Client: The target is a predicted acetyltransferase from Shimia, possibly just one domain of it.

Target sequence: MTSKLSHIRADDLSIFQNALATYLAEVAPDADLSATPIATRALSEPDHISLWILQDDTRIGFAILRQTATNSRQLREFTIFPPHRRKHLGRDAAHLLFATYPGAWSLSVAANSPHAGAFWRATLNTLPSASGLRELAPELPTQSHKLAFTMLGDSNAA

Starting minibinder: MEEESEEEREERRLEEYARRLFEYFRAGELEKAEEFIRRIAKELGPEERRAFFLFAYEYAGDLGSASAPDFLNSLAKLWNRARR

Predicted starting complex, target first:
């Protein structure tokens, strides 16, 4: 079983909109967020990288990240679809994502989601080639903390 | 010389509301943020709310928040209470 990442293409927009809408309804049911403009922006903005998470060629989730500087990225959205939520699939996908894009990373953790907090702690504590992992003050009132770290690239071949 | 359309003016106002909300959060002024939400929730109708929440989503995401939808859901609960 092998995880892969694949860019979400413009001709995937309809499928991506549906997946995003389902995800938003799960995590933010009261906000009534419209998936269409969010998906459209995620595929059209030059600073966004939107990826399918694949397992044996099956789409099992997606990630949206934003490039904030040349080698700096924020994780905006990350999900594994409910039928595929099993031990280590989320961790393995996150490890693959972070390894694919060397440089500075940041993400924020929801205060009211203890599973999300435990997941990110376990995932980042086992992340190969990560350095400088630190907890920072949260950006928003519903967040418990912000996580920052650096992914070392393959350039260290000497 | 070109005058802003009504739609463009309304969109700019809603974006400014979202920006102002996040300035309150960054300053740690949570009581001001909550009062601001209560005020605009009474002002804005459903289409304006949808646009405001979209701007708020983008601002939360710009802070690198993997929990932006969670935050917006909490915001929506405040909003719903404020509309009587």
């Amino acid at each position: 079983m092998t995880s892969k990442l694949s860019h979400i293409r413009a001709d995937d927009l309809s499928i991506f909109q549906n997946a995003l809408a389902t995800y938003l309804a799960e995590v933010a049911p009261d906000a009534d967020l419209s998936a269409t403009p969010i998906a459209t922006r995620a595929l059209s903005e030059p600073d966004h990288i939107s990826l399918w998470i694949l397992q044996d060629d099956t789409r099992i989730g997606f990630a949206i990240l934003r490039q904030t500087a040349t080698n700096s990225r924020q994780l905006r959205e990350f999900t594994i679809f409910p039928p595929h939520r099993r031990k280590h699939l989320g961790r393995d996908a996150a490890h693959l994502l972070f390894a694919t894009y060397p440089g500075a990373w940041s993400l924020s953790v929801a205060a009211n989601s203890p599973h999300a907090g435990a997941f990110w702690r376990a995932t980042l504590n086992t992340l190969p080639s990560a350095s400088g992992l630190r907890e920072l003050a949260p950006e928003l009132p519903t967040q418990s903390h912000k996580l920052a770290f650096t992914m070392l690239g393959d350039s260290n071949a000497a | 010389m070109e005058e802003e359309s009504e739609e463009e003016r309304e969109e700019r106002r809603l974006e400014e509301y979202a920006r102002r909300l996040f300035e309150y959060f960054r300053a740690g002024e949570l009581e001001k943020a909550e009062e601001f939400i209560r005020r605009i929730a009474k002002e804005l109708g459903p289409e304006e709310r949808r646009a405001f929440f979209l701007f708020a989503y983008e601002y939360a995401g710009d802070l690198g928040s993997a929990s932006a939808p969670d935050f917006l859901n909490s915001l929506a609960k405040l909003w719903n209470r404020a509309r009587r």

Consultant: Every structure and binding outcome here is computed rather than measured.

Client: What does A66Q/F71L/N73L do to the starting binder?

Consultant: Predicted affinity decreases sharply. In the binder's fourth helix, Asn73 hydrogen-bonds to target Asp30 and the backbone of Asp30 and Ala31, whereas leucine only rests against Pro29. Binder Leu71 keeps target Thr142 but loses Leu140, and Gln66, in the preceding loop, makes only faint contact, like the alanine. Losing the hydrogen bonds is a plausible cause, though the mutations are not separated. The starting design remains the current lead.

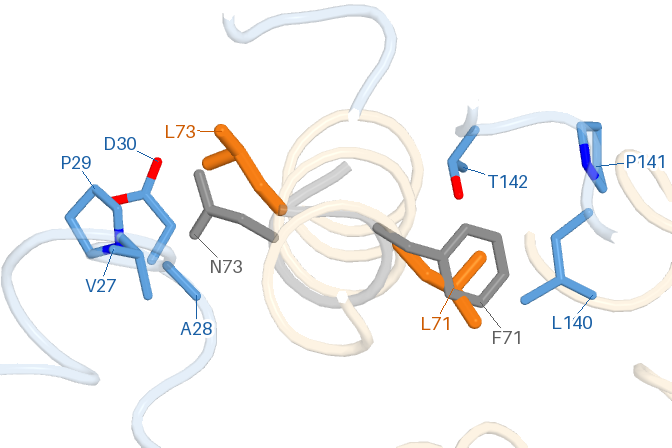
N73L and F71L near target Pro29, Asp30, Leu140 and Thr142, with old side chains gray, new ones orange and target residues blue. Only one of the repeated predictions is pictured each time, with dashes for its possible hydrogen bonds; only those that persist from model to model count as bonds in the text.

Client: What about P69I?

Consultant: The modelled interaction gets stronger. Early in the binder's fourth helix, proline touches target Leu24, Val27 and Glu77; isoleucine sits against Val27 and Ala28. Binder Asn73 also gains a hydrogen bond to the target's Val27 backbone, although some contacts elsewhere disappear. A branched hydrophobic side chain may fit this nonpolar patch better. This design becomes the current lead.

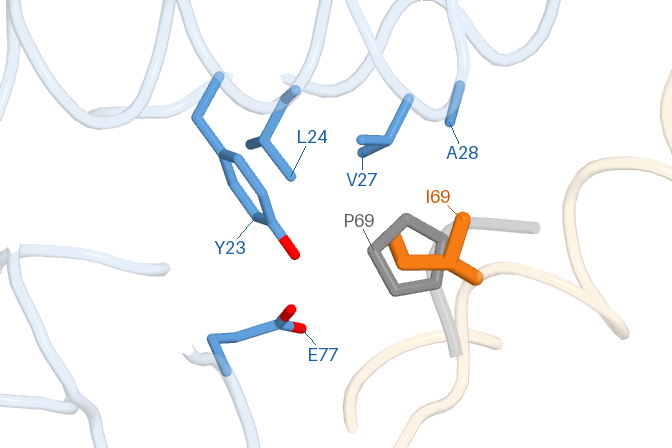
P69I beside target Leu24, Val27, Ala28 and Glu77.

Client: And adding G28R/L54N/G64A?

Consultant: Predicted affinity increases. In a binder loop, Gly28 has no steady contact, but arginine lies along target Leu140 and Pro141 and hydrogen-bonds to the Glu139 backbone. In the binder's third helix, Asn54 trades leucine's contacts with target Pro37 and Ile38 for a hydrogen bond to the Ser34 backbone, while Ala64 settles against Glu139. Binder Arg50 also bonds to the target's Asp32 backbone. Exposed loop backbone offers good partners for polar side chains, but no single mutation can take the credit. All three carry forward in the current lead.

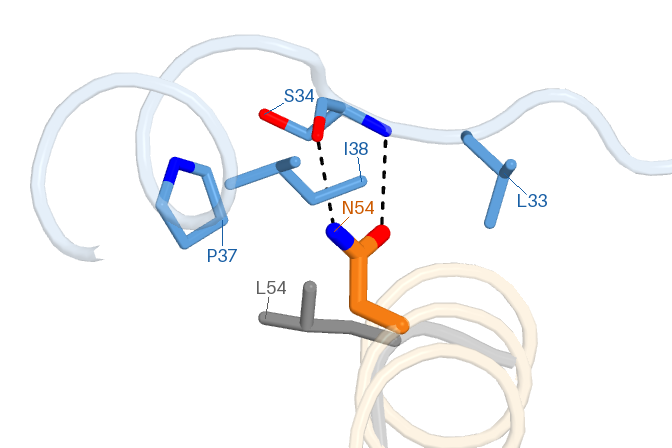
L54N with target Leu33, Ser34, Pro37 and Ile38.

Client: How does D62E compare with that?

Consultant: It weakens the modelled interaction. Asp62, in the binder's third helix, forms salt bridges with target Arg41 and Arg76, and its backbone hydrogen-bonds to target Arg66. Glutamate retains only the Arg41 bridge. The charge is unchanged, so the extra length probably misplaces the carboxylate among these arginines. Asp62 stays.

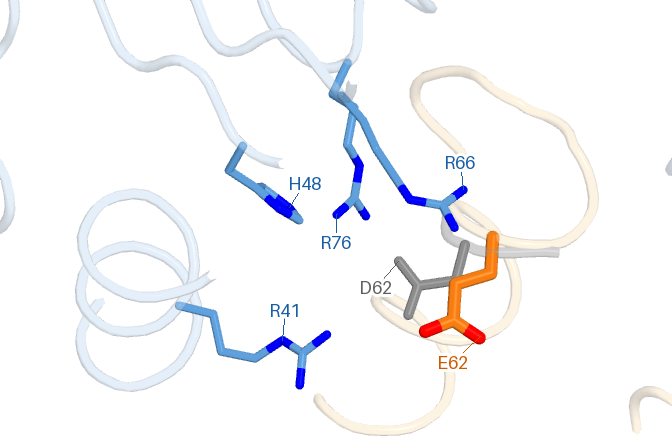
D62E among target Arg41, Arg66 and Arg76.

Client: What happens with F53M?

Consultant: Predicted affinity is essentially unchanged. Phe53, also in the binder's third helix, rests on target Ala31, while methionine just grazes Ala31 and Leu33. That suggests the aromatic ring is not essential at this small hydrophobic contact. With nothing gained overall, the current lead keeps phenylalanine.

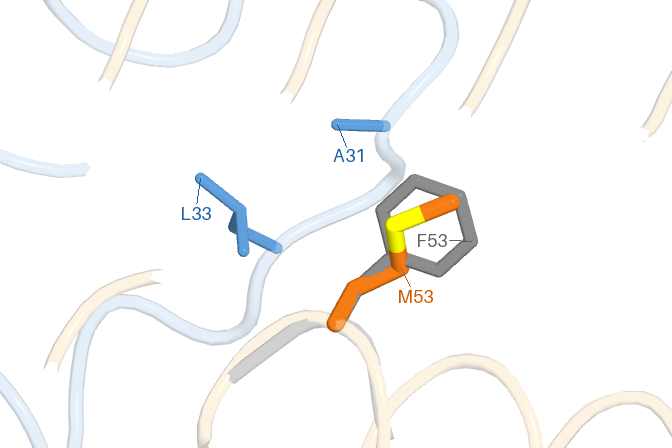
F53M next to target Ala31 and Leu33.

Client: Take R26A/G61S/D70A next.

Consultant: The modelled interaction gets much weaker. Asp70, in the binder's fourth helix, hydrogen-bonds to target Thr142 and Gln143; alanine cannot, and keeps only the contact with Ala110. Binder Arg26, in the first helix, and Gly61, in the third, have marginal contacts to begin with. Binder Arg28 also loses its bond to the target's Glu139 backbone. The grip on that target loop seems to loosen, but the blame cannot be divided from this design alone. The mutations are dropped.

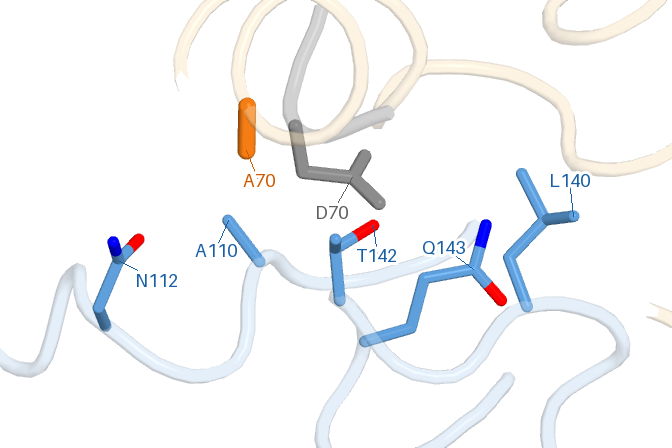
D70A near target Ala110, Thr142 and Gln143.

Client: What does R49L/E58Q/N73H give?

Consultant: A large decrease in predicted affinity. In the binder's third helix, Leu49 loses arginine's hydrogen bonds to the backbone of target Asp30 and Ala31. Neutral Gln58 still touches target Arg41 but lacks glutamate's salt bridges to Arg41 and Arg76. Binder His73 rests on target Pro29, giving up asparagine's bond to the Val27 backbone. Each mutation removes a polar anchor, so any or all could contribute. The current lead stands.

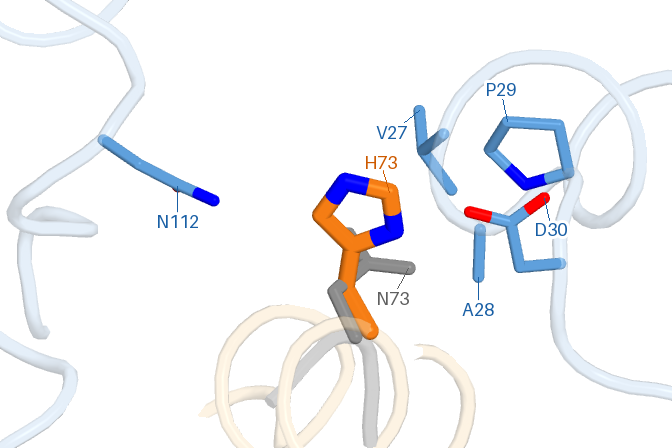
N73H beside target Val27, Ala28, Pro29 and Asp30.

Client: What does G61S do by itself?

Consultant: Predicted affinity decreases. Like glycine, binder Ser61 only brushes target Gln74 and Arg76, so its own contacts do not explain the result. Farther away, binder Asp70 loses its hydrogen bond to target Gln143. Perhaps even a small side chain shifts how the binder sits. Gly61 is retained.

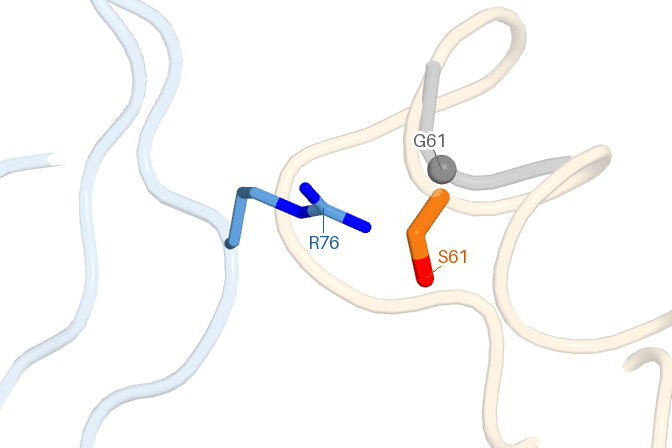
G61S near target Arg76.

Client: And F25K?

Consultant: The modelled interaction gets weaker. Phe25, in the binder's first helix, lies against target Pro141 and Thr142, whereas lysine hardly reaches Pro141. Binder Arg28 and Asp70 also lose hydrogen bonds to the same target loop. A flat aromatic ring suits a proline surface, and a flexible, charged chain probably supports it less well. Phenylalanine stays.

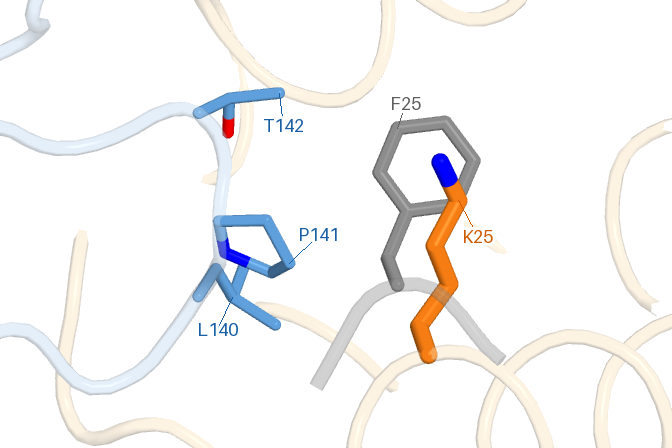
F25K with target Leu140, Pro141 and Thr142.

Client: How does D70A fare alone?

Consultant: Here predicted affinity decreases. Binder Ala70 still touches target Ala110, but the hydrogen bonds to Thr142 and Gln143 are gone, and binder Phe25 loses contact with Thr142. This supports a real role for the aspartate in the model. The decrease is smaller than with R26A/G61S/D70A, consistent with G61S adding its own cost there. The current lead keeps Asp70.

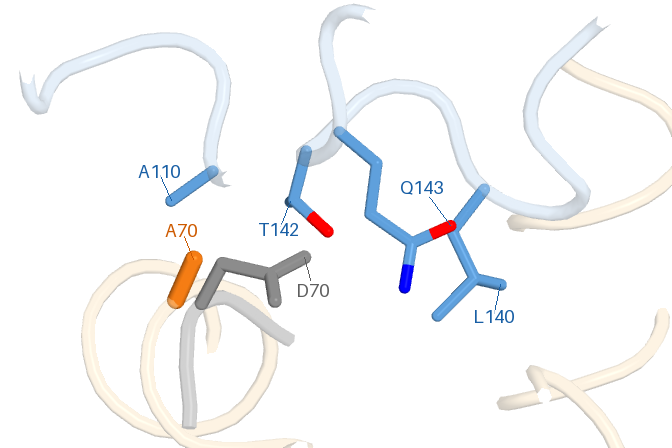
D70A facing target Ala110, Thr142 and Gln143.

Client: What about F22G/N54G/A66L?

Consultant: This design has a weaker modelled interaction. Gly22, in the binder's first helix, gives up most of phenylalanine's contact with target Leu140, and binder Gly54 loses the bond to the target's Ser34 backbone. Binder Ala66 touches target Gln74 and Leu75; leucine reaches Leu75, Glu77, Leu107 and Trp120 and forms a backbone hydrogen bond with Arg76. Despite that broader contact, its own effect is unknown, since the glycines remove interactions and may destabilize their helices. None is kept.

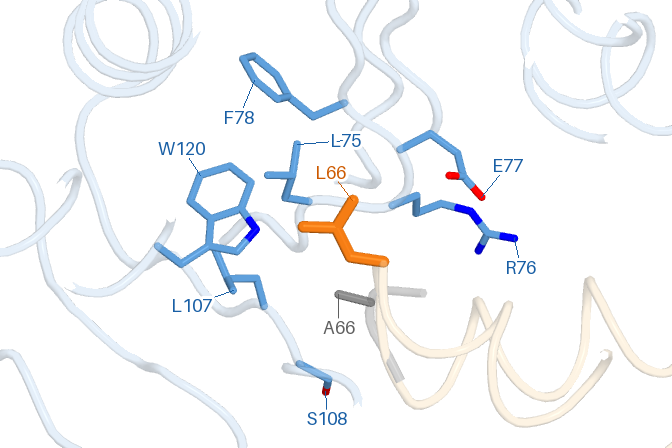
A66L near target Leu75, Arg76, Glu77, Leu107 and Trp120, with the old binder laid onto the new pose.

Client: What is the result of A64K/A66T/D70L?

Consultant: Predicted affinity decreases substantially. Binder Lys64 leaves target Glu139 for Thr68 and Gln74. Binder Thr66 contacts target Leu75, Arg76 and Leu107 and hydrogen-bonds to the Ser108 backbone. Binder Leu70 touches target Val27 and Ala110 but cannot replace the bonds to Thr142 and Gln143, and binder Arg28 and Arg50 lose their bonds to target backbone. Removing Asp70 probably contributes, given D70A, while the other mutations' shares are unclear. The current lead is unchanged.

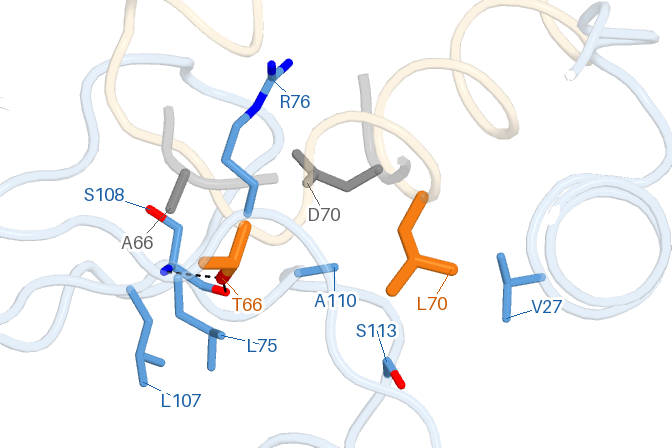
A66T and D70L among target Val27, Leu75, Leu107, Ser108 and Ala110.

Client: And A64Y/I69L/F71M?

Consultant: The modelled interaction weakens. Binder Tyr64 adds target Leu140 to the Glu139 contact, and binder Leu69 spreads onto target Tyr23 and Leu24 while keeping Val27 and Ala28. However, binder Met71 exchanges target Leu140 for Thr142, and binder Arg28 moves its hydrogen bond from the target's Glu139 backbone to Pro138. Rearrangement around this loop may outweigh the added contact, though no mutation is isolated. All are discarded.

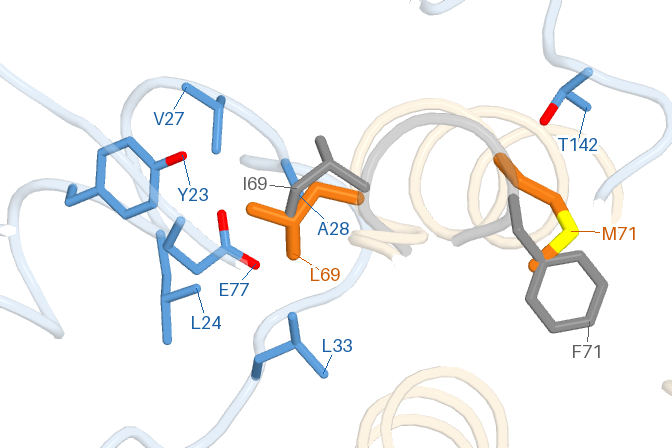
I69L and F71M near target Tyr23, Leu24, Val27, Ala28 and Thr142.

Client: How about F25M/A66V/D70E?

Consultant: Predicted affinity goes down. Binder Met25 keeps target Pro141 but loses Thr142, and binder Val66 leaves target Gln74 and Leu75, only skimming Ser108. Binder Glu70 touches target Ala110 without the hydrogen bonds to Thr142 and Gln143. As at binder position 62, the right charge may need the right reach, although this design cannot establish that alone. The current lead holds.

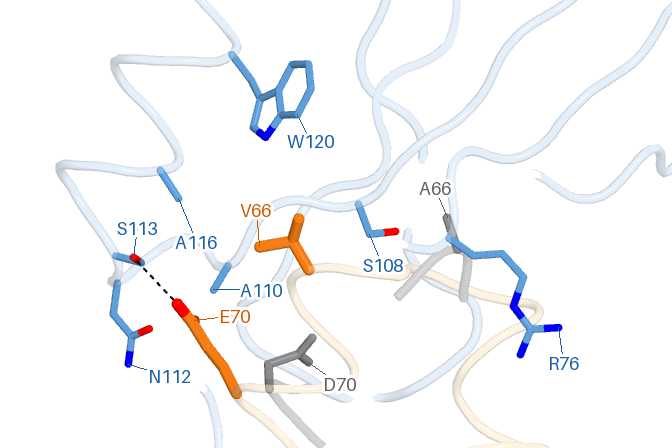
D70E and A66V with target Arg76, Ser108, Ala110 and Trp120.

Client: What does A66I do on its own?

Consultant: It makes the modelled interaction weaker. Binder Ile66 contacts target Leu75, Ser108 and Trp120 and forms a backbone hydrogen bond with Leu75. Meanwhile, binder Arg28 and Ala64 both lose their hold on target Glu139. Accommodating the bulk may pull the binder away from that loop. Every design with a larger residue here has lower predicted affinity, but only this one isolates the position. Ala66 stays.

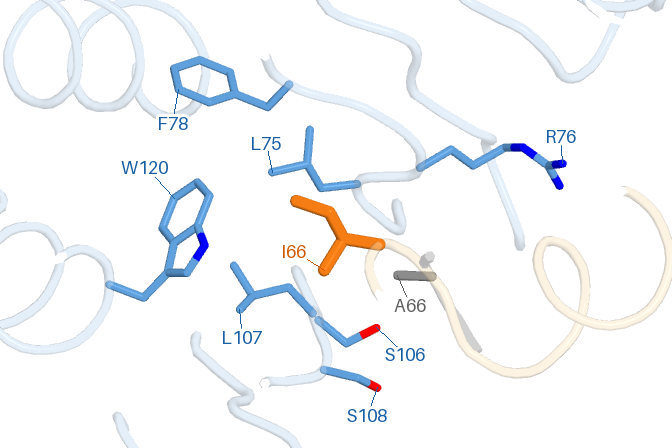
A66I beside target Leu75, Ser108 and Trp120.

Client: And N73E?

Consultant: Predicted affinity decreases. Binder Glu73 still touches target Ala28, but swaps the hydrogen bond to the Val27 backbone for one to the Asp30 backbone, bringing its negative charge close to Asp30's own. Binder Arg28 also loses its bond to target Glu139. Repulsion probably contributes. More generally, glutamate, histidine and leucine all lack the amide that lets asparagine bond to backbone here. Asn73 is kept.

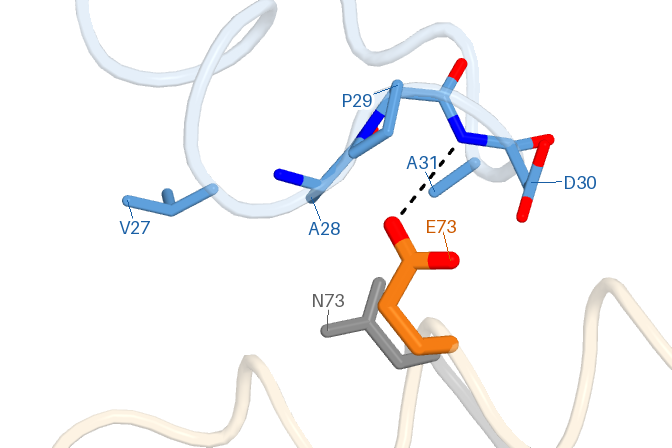
N73E near target Val27, Ala28 and Asp30.

Client: Which design is best overall?

Consultant: The one carrying G28R/L54N/G64A/P69I. Its predicted affinity is far higher than the starting binder's, and its interface is modelled with confidence.

Final sequence: MEEESEEEREERRLEEYARRLFEYFRARELEKAEEFIRRIAKELGPEERRAFFNFAYEYAGDLASASAIDFLNSLAKLWNRARR

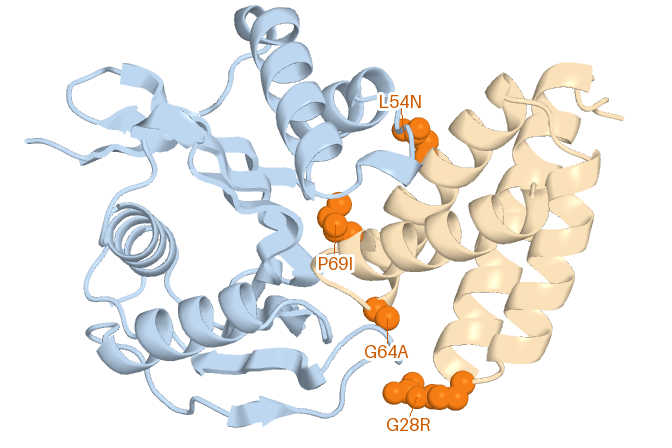
The final complex, with the target pale blue, the binder pale orange and side chains that differ from the start as orange spheres.

Client: So what does this target want from a binder?

Consultant: The predictions favor holding several patches at once. For the target loop from Glu139 to Gln143, they favor aromatic rings at binder positions 22, 25 and 71, arginine at 28 and aspartate at 70. Single mutations directly support Phe25 and Asp70.

Target Arg41 and Arg76 pair with acidic side chains, binder Glu58 and the shorter Asp62, while binder Tyr57 hydrogen-bonds to target Glu77. Along target Val27 to Ser34, the predictions favor hydrophobic isoleucine at binder position 69, with binder Arg49, Arg50, Asn54 and Asn73 bonding to backbone. Binder position 53 accepts phenylalanine or methionine.

They favor keeping binder positions 61 and 66 small, and probably 64 too. Avoid lengthening the binder's interface aspartates, replacing Phe25 with a charged chain, placing an acid beside target Asp30, or gaining local contact at the expense of the hydrogen bonds to the target's loops.